# Mutations in a nanobody designed against U-scoloptoxin(16)-Er1a

The surface of U-scoloptoxin(16)-Er1a, from the centipede Ethmostigmus rubripes, covered in this study consisted mainly of strands and loops bearing a mix of charged, polar and hydrophobic side chains. The binder was a 124-residue nanobody.

Target sequence: AEGVKKAGQHKDAELCLGSDGLGHRLDEFWYNDDMCQRFLCFKDDEGIMYEQIANCPIAIAEGDCTLKPGTKGHYPDCCPAVECPPEDQKKRKFKRKCFLVNILTTLLTKLVKNLKKNQQ

Starting binder: QVQLVESGGGLVQAGGSLRLSCAASGFTFVLLNMAWFRRAPGKEREFVAAIRLIKGKTFYTDSVKGRFTISRDHAKNTVSLQMNSLRPEDTAVYYCAARERYLKVTKEELYDYWGQGTRVTVSA

Computed backbone of the complex, before any changes:
Amino acid sequence: AEGVKKAGQHKDAELCLGSDGLGHRLDEFWYNDDMCQRFLCFKDDEGIMYEQIANCPIAIAEGDCTLKPGTKGHYPDCCPAVECPPEDQKKRKFKRKCFLVNILTTLLTKLVKNLKKNQQ
Amino acid sequence: QVQLVESGGGLVQAGGSLRLSCAASGFTFVLLNMAWFRRAPGKEREFVAAIRLIKGKTFYTDSVKGRFTISRDHAKNTVSLQMNSLRPEDTAVYYCAARERYLKVTKEELYDYWGQGTRVTVSA
């Protein structure tokens, strides 16, 4: 499963061996604030232990949007965020499935230019 | 922001069938459980069915066993509730719920995310 893998076995059967090499209690979150990641170990109904890793979404600022660093603290507050003017929010909803299309929509960015009016 | 959106509710005659769907979006991590709860007019919300998303184990309240089937579509990140042999007593608003922890499936207070609900009316 995406973001989930079998956990290592800890000598203490109540603990899960995390990918950080440390024992963790089941169903309690722990964090790597340097990487802005959150972790959770769980045991399924058949007794198999897993580790789930939550990562920040990939953030790319385009057009008039800016990339803001996350605040200090735990995932997800430490994730970078894209901040856009209100009109860019509408354009983001329009731009689905945009690998090469994002390059093609650079021409559409000129539409957005009308909205920017060079620093209104 | 994570979001659950239910669909498939409606009006159906007793004995009929209805299929509800719940789409999860905005998640960057794997949800571990998804469930359906329902609230009948004038009553408290009650557990209906749940699925463990890793291996697909299912759970049902007794009154729906054999009639309802919960299932998961991994490709669309959706969970469905097939409701057969519907009875007037099944009339309720059905809510999709999800959580990130591997906890008891029937406890509504342990679910982190909720949809807005979809209405199911079963006429006599």

Numbering is sequential along each chain and follows no antibody scheme. Nothing was assayed; all structures and effects on binding were computed. Each variant was made from the running best, initially the starting binder, and compared with it.

## K55H

Histidine replaced K55 in CDR2, whose contacts were unknown because the starting binder could not be placed reliably on the target. Upon K55H, the complex was predicted to form less readily. The variant's placement was also uncertain, so no contact explained the loss.

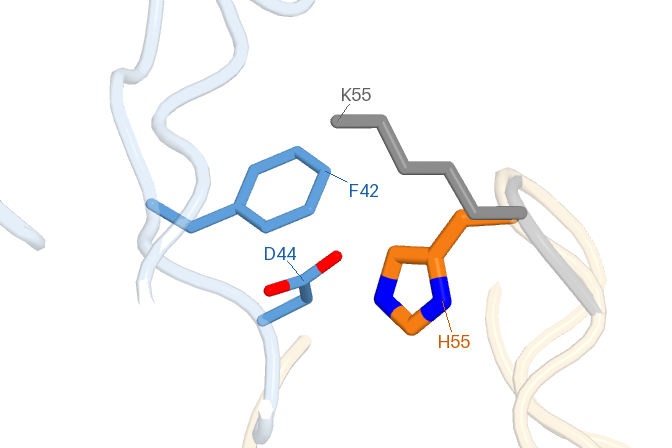
K55H near target F42 and D44, with the old binder laid onto the new pose (old side chain gray, new orange, target residues blue). The close-ups each come from a single predicted structure, whose polar contacts are dashed; the discussion ignores those that don't recur across predictions.

## F29S, V30T and E100Y

Binder F29 and V30 in CDR1 and E100 in CDR3, none with known partners, all received hydroxyl-bearing side chains. The computed effect on binding was detrimental. No dependable pose emerged to show why.

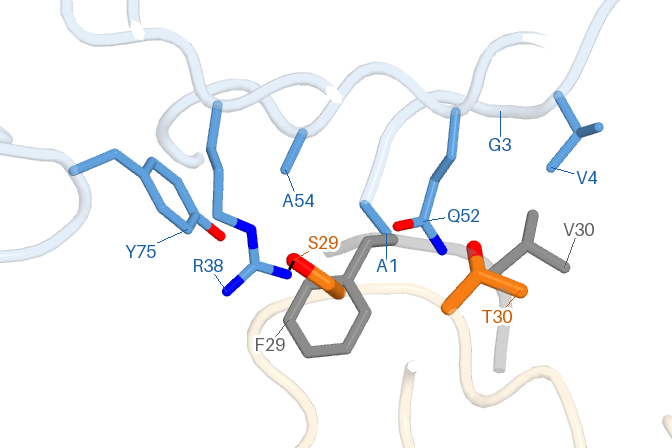
F29S and V30T near target A1, V4, R38 and Q52.

## F59Y

This mutation added a hydroxyl to F59 in CDR2, whose contacts were unresolved. The prediction flagged it as possibly neutral for affinity. The binding mode stayed undefined, and the mutation was not kept.

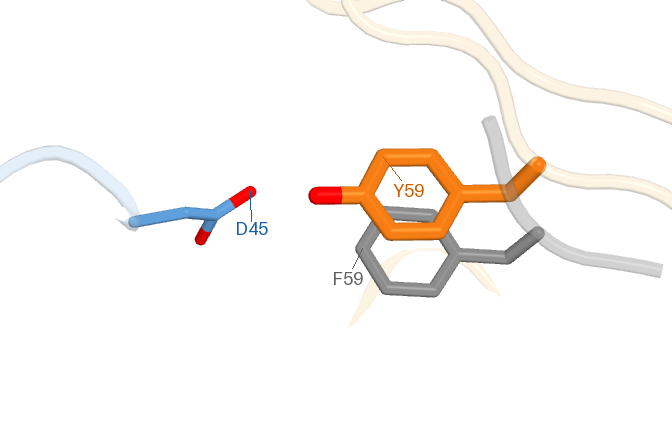
F59Y beside target D45.

## V30T, E100Y and K104E

V30T in CDR1 was combined with E100Y and the charge reversal K104E in CDR3, again at sites without established contacts. Were the binder to take on all three, the expected result would be little change in binding. Placement remained uncertain, and the starting binder was retained.

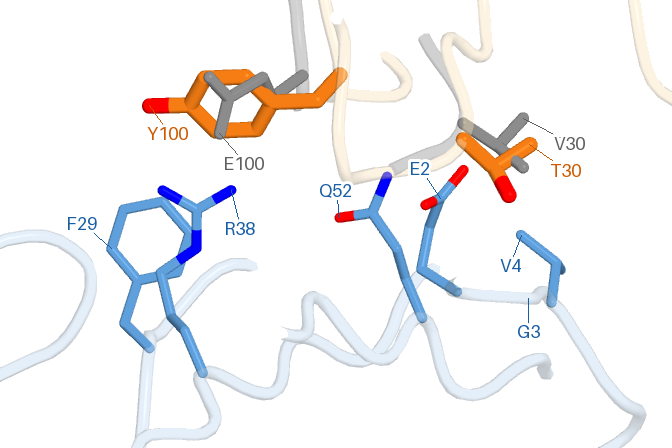
V30T and E100Y near target E2, F29, R38 and Q52.

## F29S, V30S and L31I

In CDR1, whose contacts were still unknown, F29 and V30 became serines and L31 became isoleucine. According to the prediction, this made the binder far better at holding the target, and the variant became the running best.

A defined pose appeared. Binder S29 lay against target E2, their backbones hydrogen-bonded, binder S30 made a backbone hydrogen bond to target Q52, and binder I31 grazed target A1. Smaller polar side chains may have let the loop's backbone approach, although no mutation was isolated and F29S had earlier been part of a losing combination.

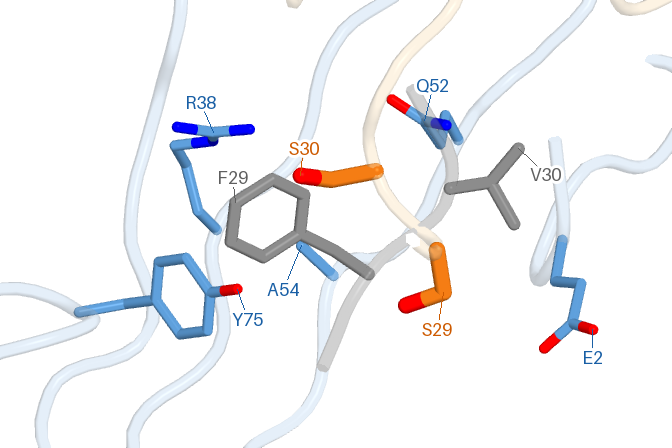
V30S and F29S near target E2, R38 and Q52, with the old binder laid onto the new pose.

## L53W, Y102Q and L103N

This variant enlarged L53 in CDR2, which grazed target A1, and put amides at Y102 and L103 in CDR3. Y102 had rested on target F42 and D44 and hydrogen-bonded to D27 and D45, while L103 had contacted target D27. The prediction placed the variant far below the running best. It had no reliable pose, perhaps because flexible amides could not replace the aromatic and aliphatic packing, though the tryptophan may also have contributed.

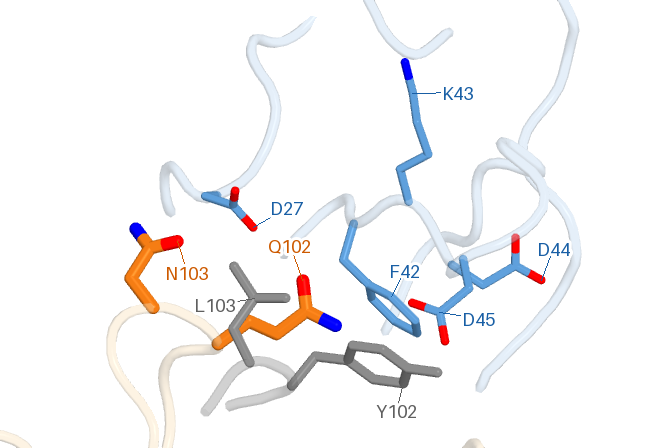
Y102Q and L103N near target D27, F42, D44 and D45.

## T28V, I31L and E100Y

In CDR1, T28, which lacked a steady partner, became valine, and I31, which brushed target A1, reverted to leucine. In CDR3, tyrosine replaced E100, which had formed a salt bridge with target R38. Upon these mutations, the modelled complex formed more readily, and all three were carried forward.

Binder Y100 lay against target F29 and R38. Binder L53 gained a backbone hydrogen bond with target A1, while binder K55 lost its salt bridge to target E46. An aromatic ring suits both phenylalanine and arginine neighbors, but its share of the gain was not isolated.

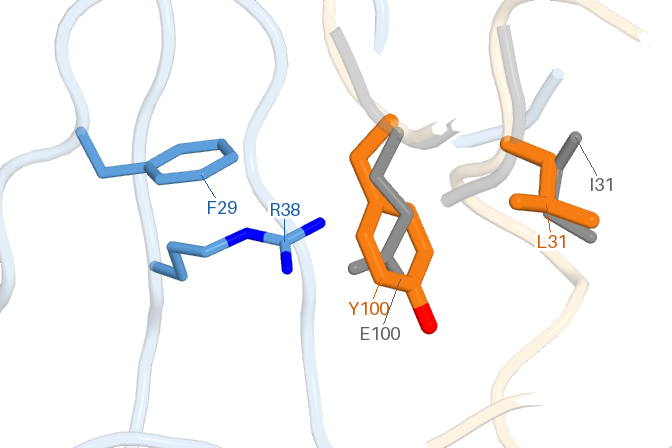
E100Y and I31L with target F29 and R38.

## L53I

Isoleucine replaced L53 in CDR2, whose backbone had bonded to that of target A1. The predicted effect on binding was strongly detrimental. I53 held no steady contact. Binder S29 and S30 lost their hydrogen bonds to target E2 and R38, gaining contacts with target N55, Q52 and A54 instead. Branching next to the backbone may have disturbed the fit at the target's N-terminus and shifted CDR1.

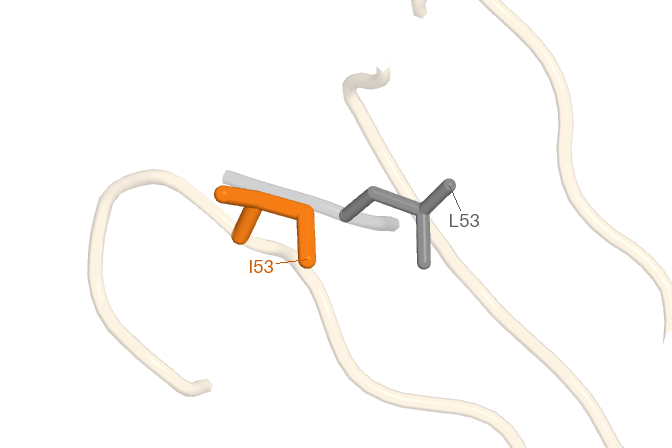
L53I, with no target residue close enough to be drawn.

## L32I, Y100R and Y102V

These mutations replaced L32 in CDR1, which touched target F42 and Q52, and two CDR3 tyrosines: Y100, against target F29 and R38, and Y102, against target F42, D44 and D45. The prediction flagged a possible large loss of affinity. The binder could no longer be placed reliably. Lost aromatic packing and a positive charge beside target R38 were plausible but inseparable causes.

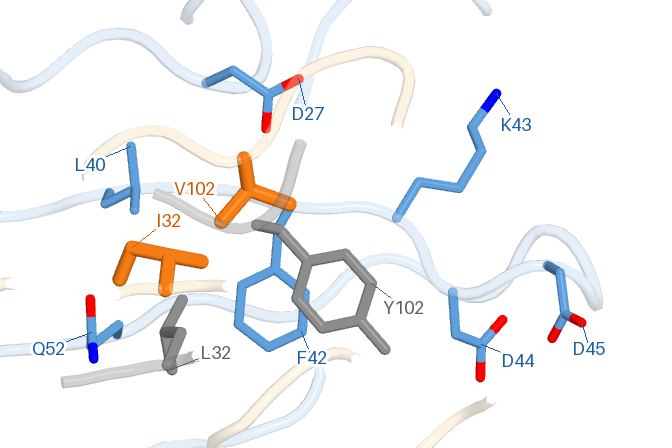
Y102V and L32I near target F42, D44, D45 and Q52.

## S30L

Leucine replaced S30 in CDR1, which had hydrogen-bonded to target R38 and, through the backbone, to Q52. Were the binder to adopt it, a large loss of binding would be expected. L30 kept the backbone bond and pressed against target Q52 and A54, but the R38 bond disappeared and binder F27 left target P57 and P76. The missing hydroxyl and added bulk probably outweighed the new contacts.

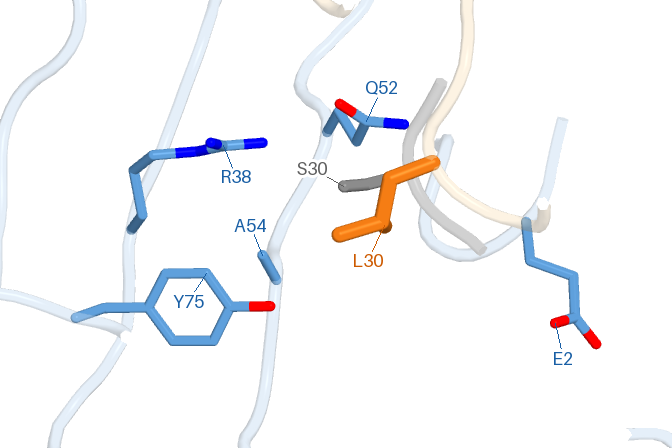
S30L near target R38, Q52 and A54.

## L53R

Arginine replaced binder L53, the backbone partner of target A1. According to the prediction, this made the binder far worse at holding the target. R53 reached target V4 and the E2 backbone, but the A1 bond was lost and CDR1 contacts shifted as with L53I. That such different side chains did the same suggested that leucine's shape mattered.

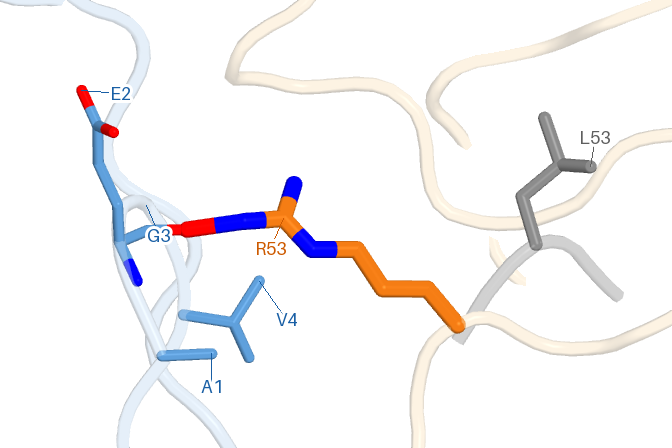
L53R near target A1, E2, G3 and V4.

## Y100D

Aspartate replaced Y100 in CDR3, which had rested on target F29 and R38. Computed binding was about level with the running best, which was retained. D100 formed a salt bridge with target R38, and binder K55 regained its bridge to target E46, while binder L53 lost its bond to target A1. Charge pairing apparently made up for the lost contacts.

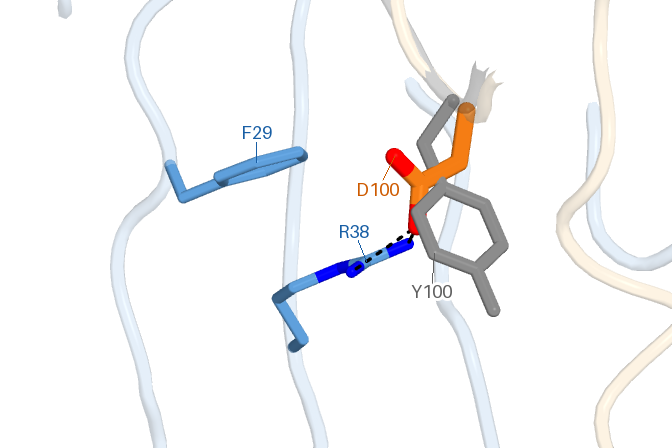
Y100D beside target F29 and R38.

## S29Y

Tyrosine replaced S29 in CDR1, which had lain against target E2 and bonded to its backbone. Upon S29Y, the complex was predicted to form less readily. Y29 still touched E2, but the backbone bond was gone, as was that between binder L53 and target A1. The large ring probably kept the chains too far apart.

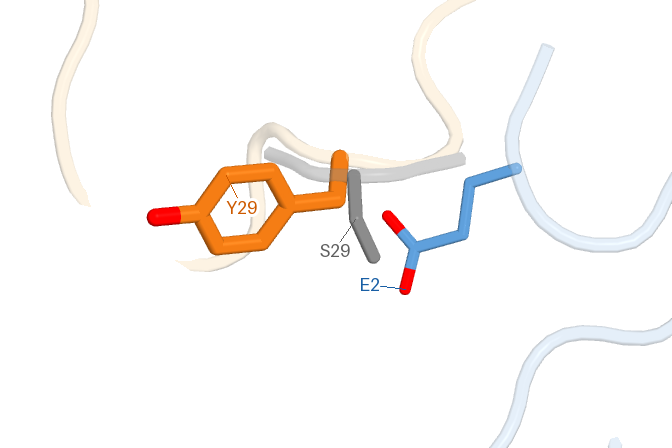
S29Y beside target E2.

## L53W, K55R and Y100E

This variant altered binder L53, bonded to target A1; binder K55, paired with target D44 and Y50; and binder Y100, against target F29 and R38. The modelled effect on binding was strongly detrimental. R55 preserved the lysine's interactions and E100 formed a salt bridge with target R38, but W53 found no stable partner and CDR1 lost its hydrogen bonds to target E2 and R38. The resemblance to L53I and L53R pointed to position 53, without isolating it.

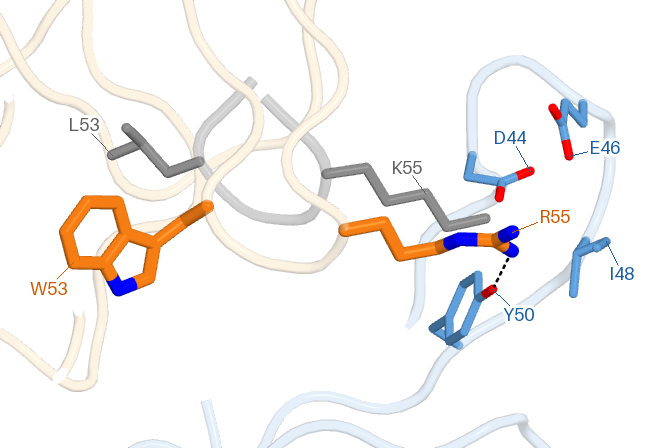
K55R and L53W with target D44, E46, I48 and Y50.

## R52K

Lysine replaced R52 in CDR2, which had formed a salt bridge with target D45. The prediction flagged a possible large drop in affinity, and no dependable pose remained. Since the charge was conserved, arginine's reach or the hydrogen-bonding geometry of its guanidinium group probably mattered.

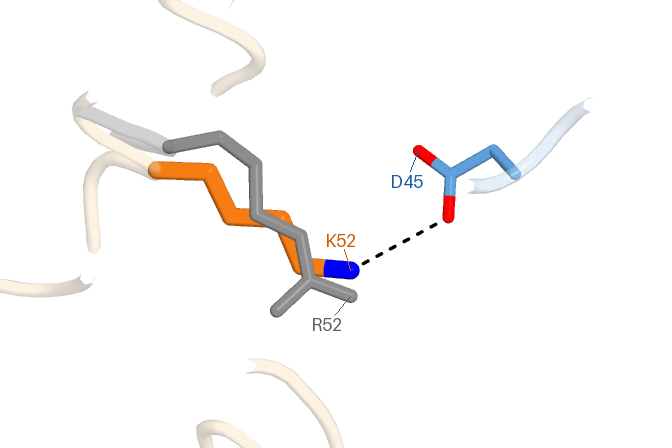
R52K beside target D45.

## S30N, R52Y and R101N

One residue changed in each CDR: S30, bonded to target R38 and Q52; R52, paired with target D45; and R101, against target F29. Were the binder to take on these mutations, the predicted result would be a large loss of binding. The pose became uncertain. Removal of R52 could have sufficed, given R52K, but the other mutations were not tested alone.

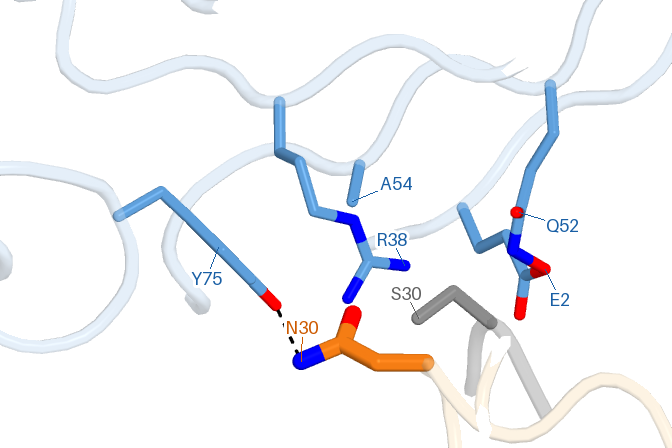
S30N near target R38, Q52 and A54.

## S30T

This mutation added a methyl group to S30 in CDR1, the hydrogen-bond partner of target R38 and Q52. According to the prediction, it made the binder slightly better at holding the target, and it was kept. T30 preserved both bonds and nestled against target Q52 and A54, while binder I54 gained contact with target A1. Threonine apparently supplied the packing seen with leucine without sacrificing the hydroxyl.

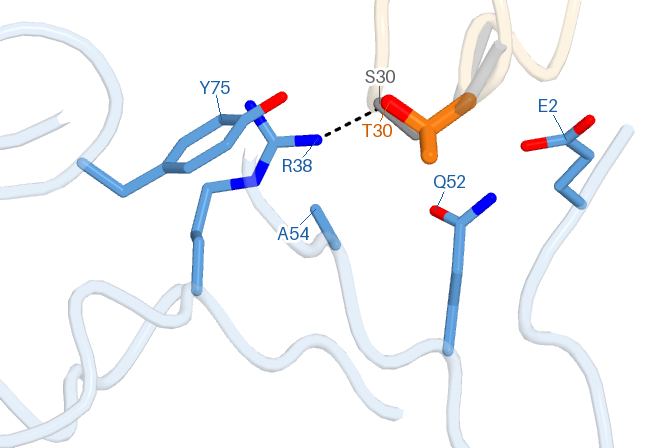
S30T near target R38, Q52 and A54.

## The final design and what the target favored

The S30T variant was the best overall, with a confidently modelled interface and far better predicted binding than the start. Its net mutations were T28V, F29S, V30T and E100Y. The last three had together fared worse than the start, so V28 appeared to matter in this background, although its contacts did not explain why.

Final binder: QVQLVESGGGLVQAGGSLRLSCAASGFVSTLLNMAWFRRAPGKEREFVAAIRLIKGKTFYTDSVKGRFTISRDHAKNTVSLQMNSLRPEDTAVYYCAARYRYLKVTKEELYDYWGQGTRVTVSA

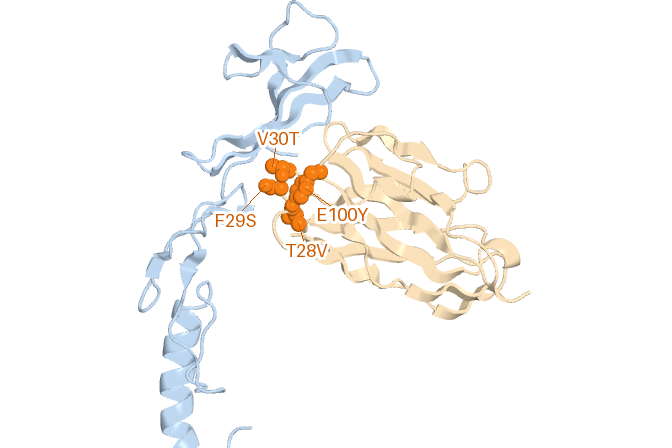
The final complex, with the target pale blue, the binder pale orange and side chains that differ from the start as orange spheres.

In the binder's CDR1, the predictions favored a small residue at 29, allowing backbone pairing with target E2, and a small hydroxyl-bearing one at 30, with threonine slightly ahead, facing target R38 and Q52. In CDR2 they favored arginine at 52 for target D45 and leucine at 53 for target A1. Binder position 100 accepted either tyrosine or aspartate against target R38.

Binder L32 and Y102, both on target F42, also carried the modelled interface but were changed only in combinations, and binder K55 supplied a positive charge for target D44. The predictions disfavored bulky side chains at binder positions 29 and 30 and every replacement tried at 52 and 53, even the conservative R52K and L53I.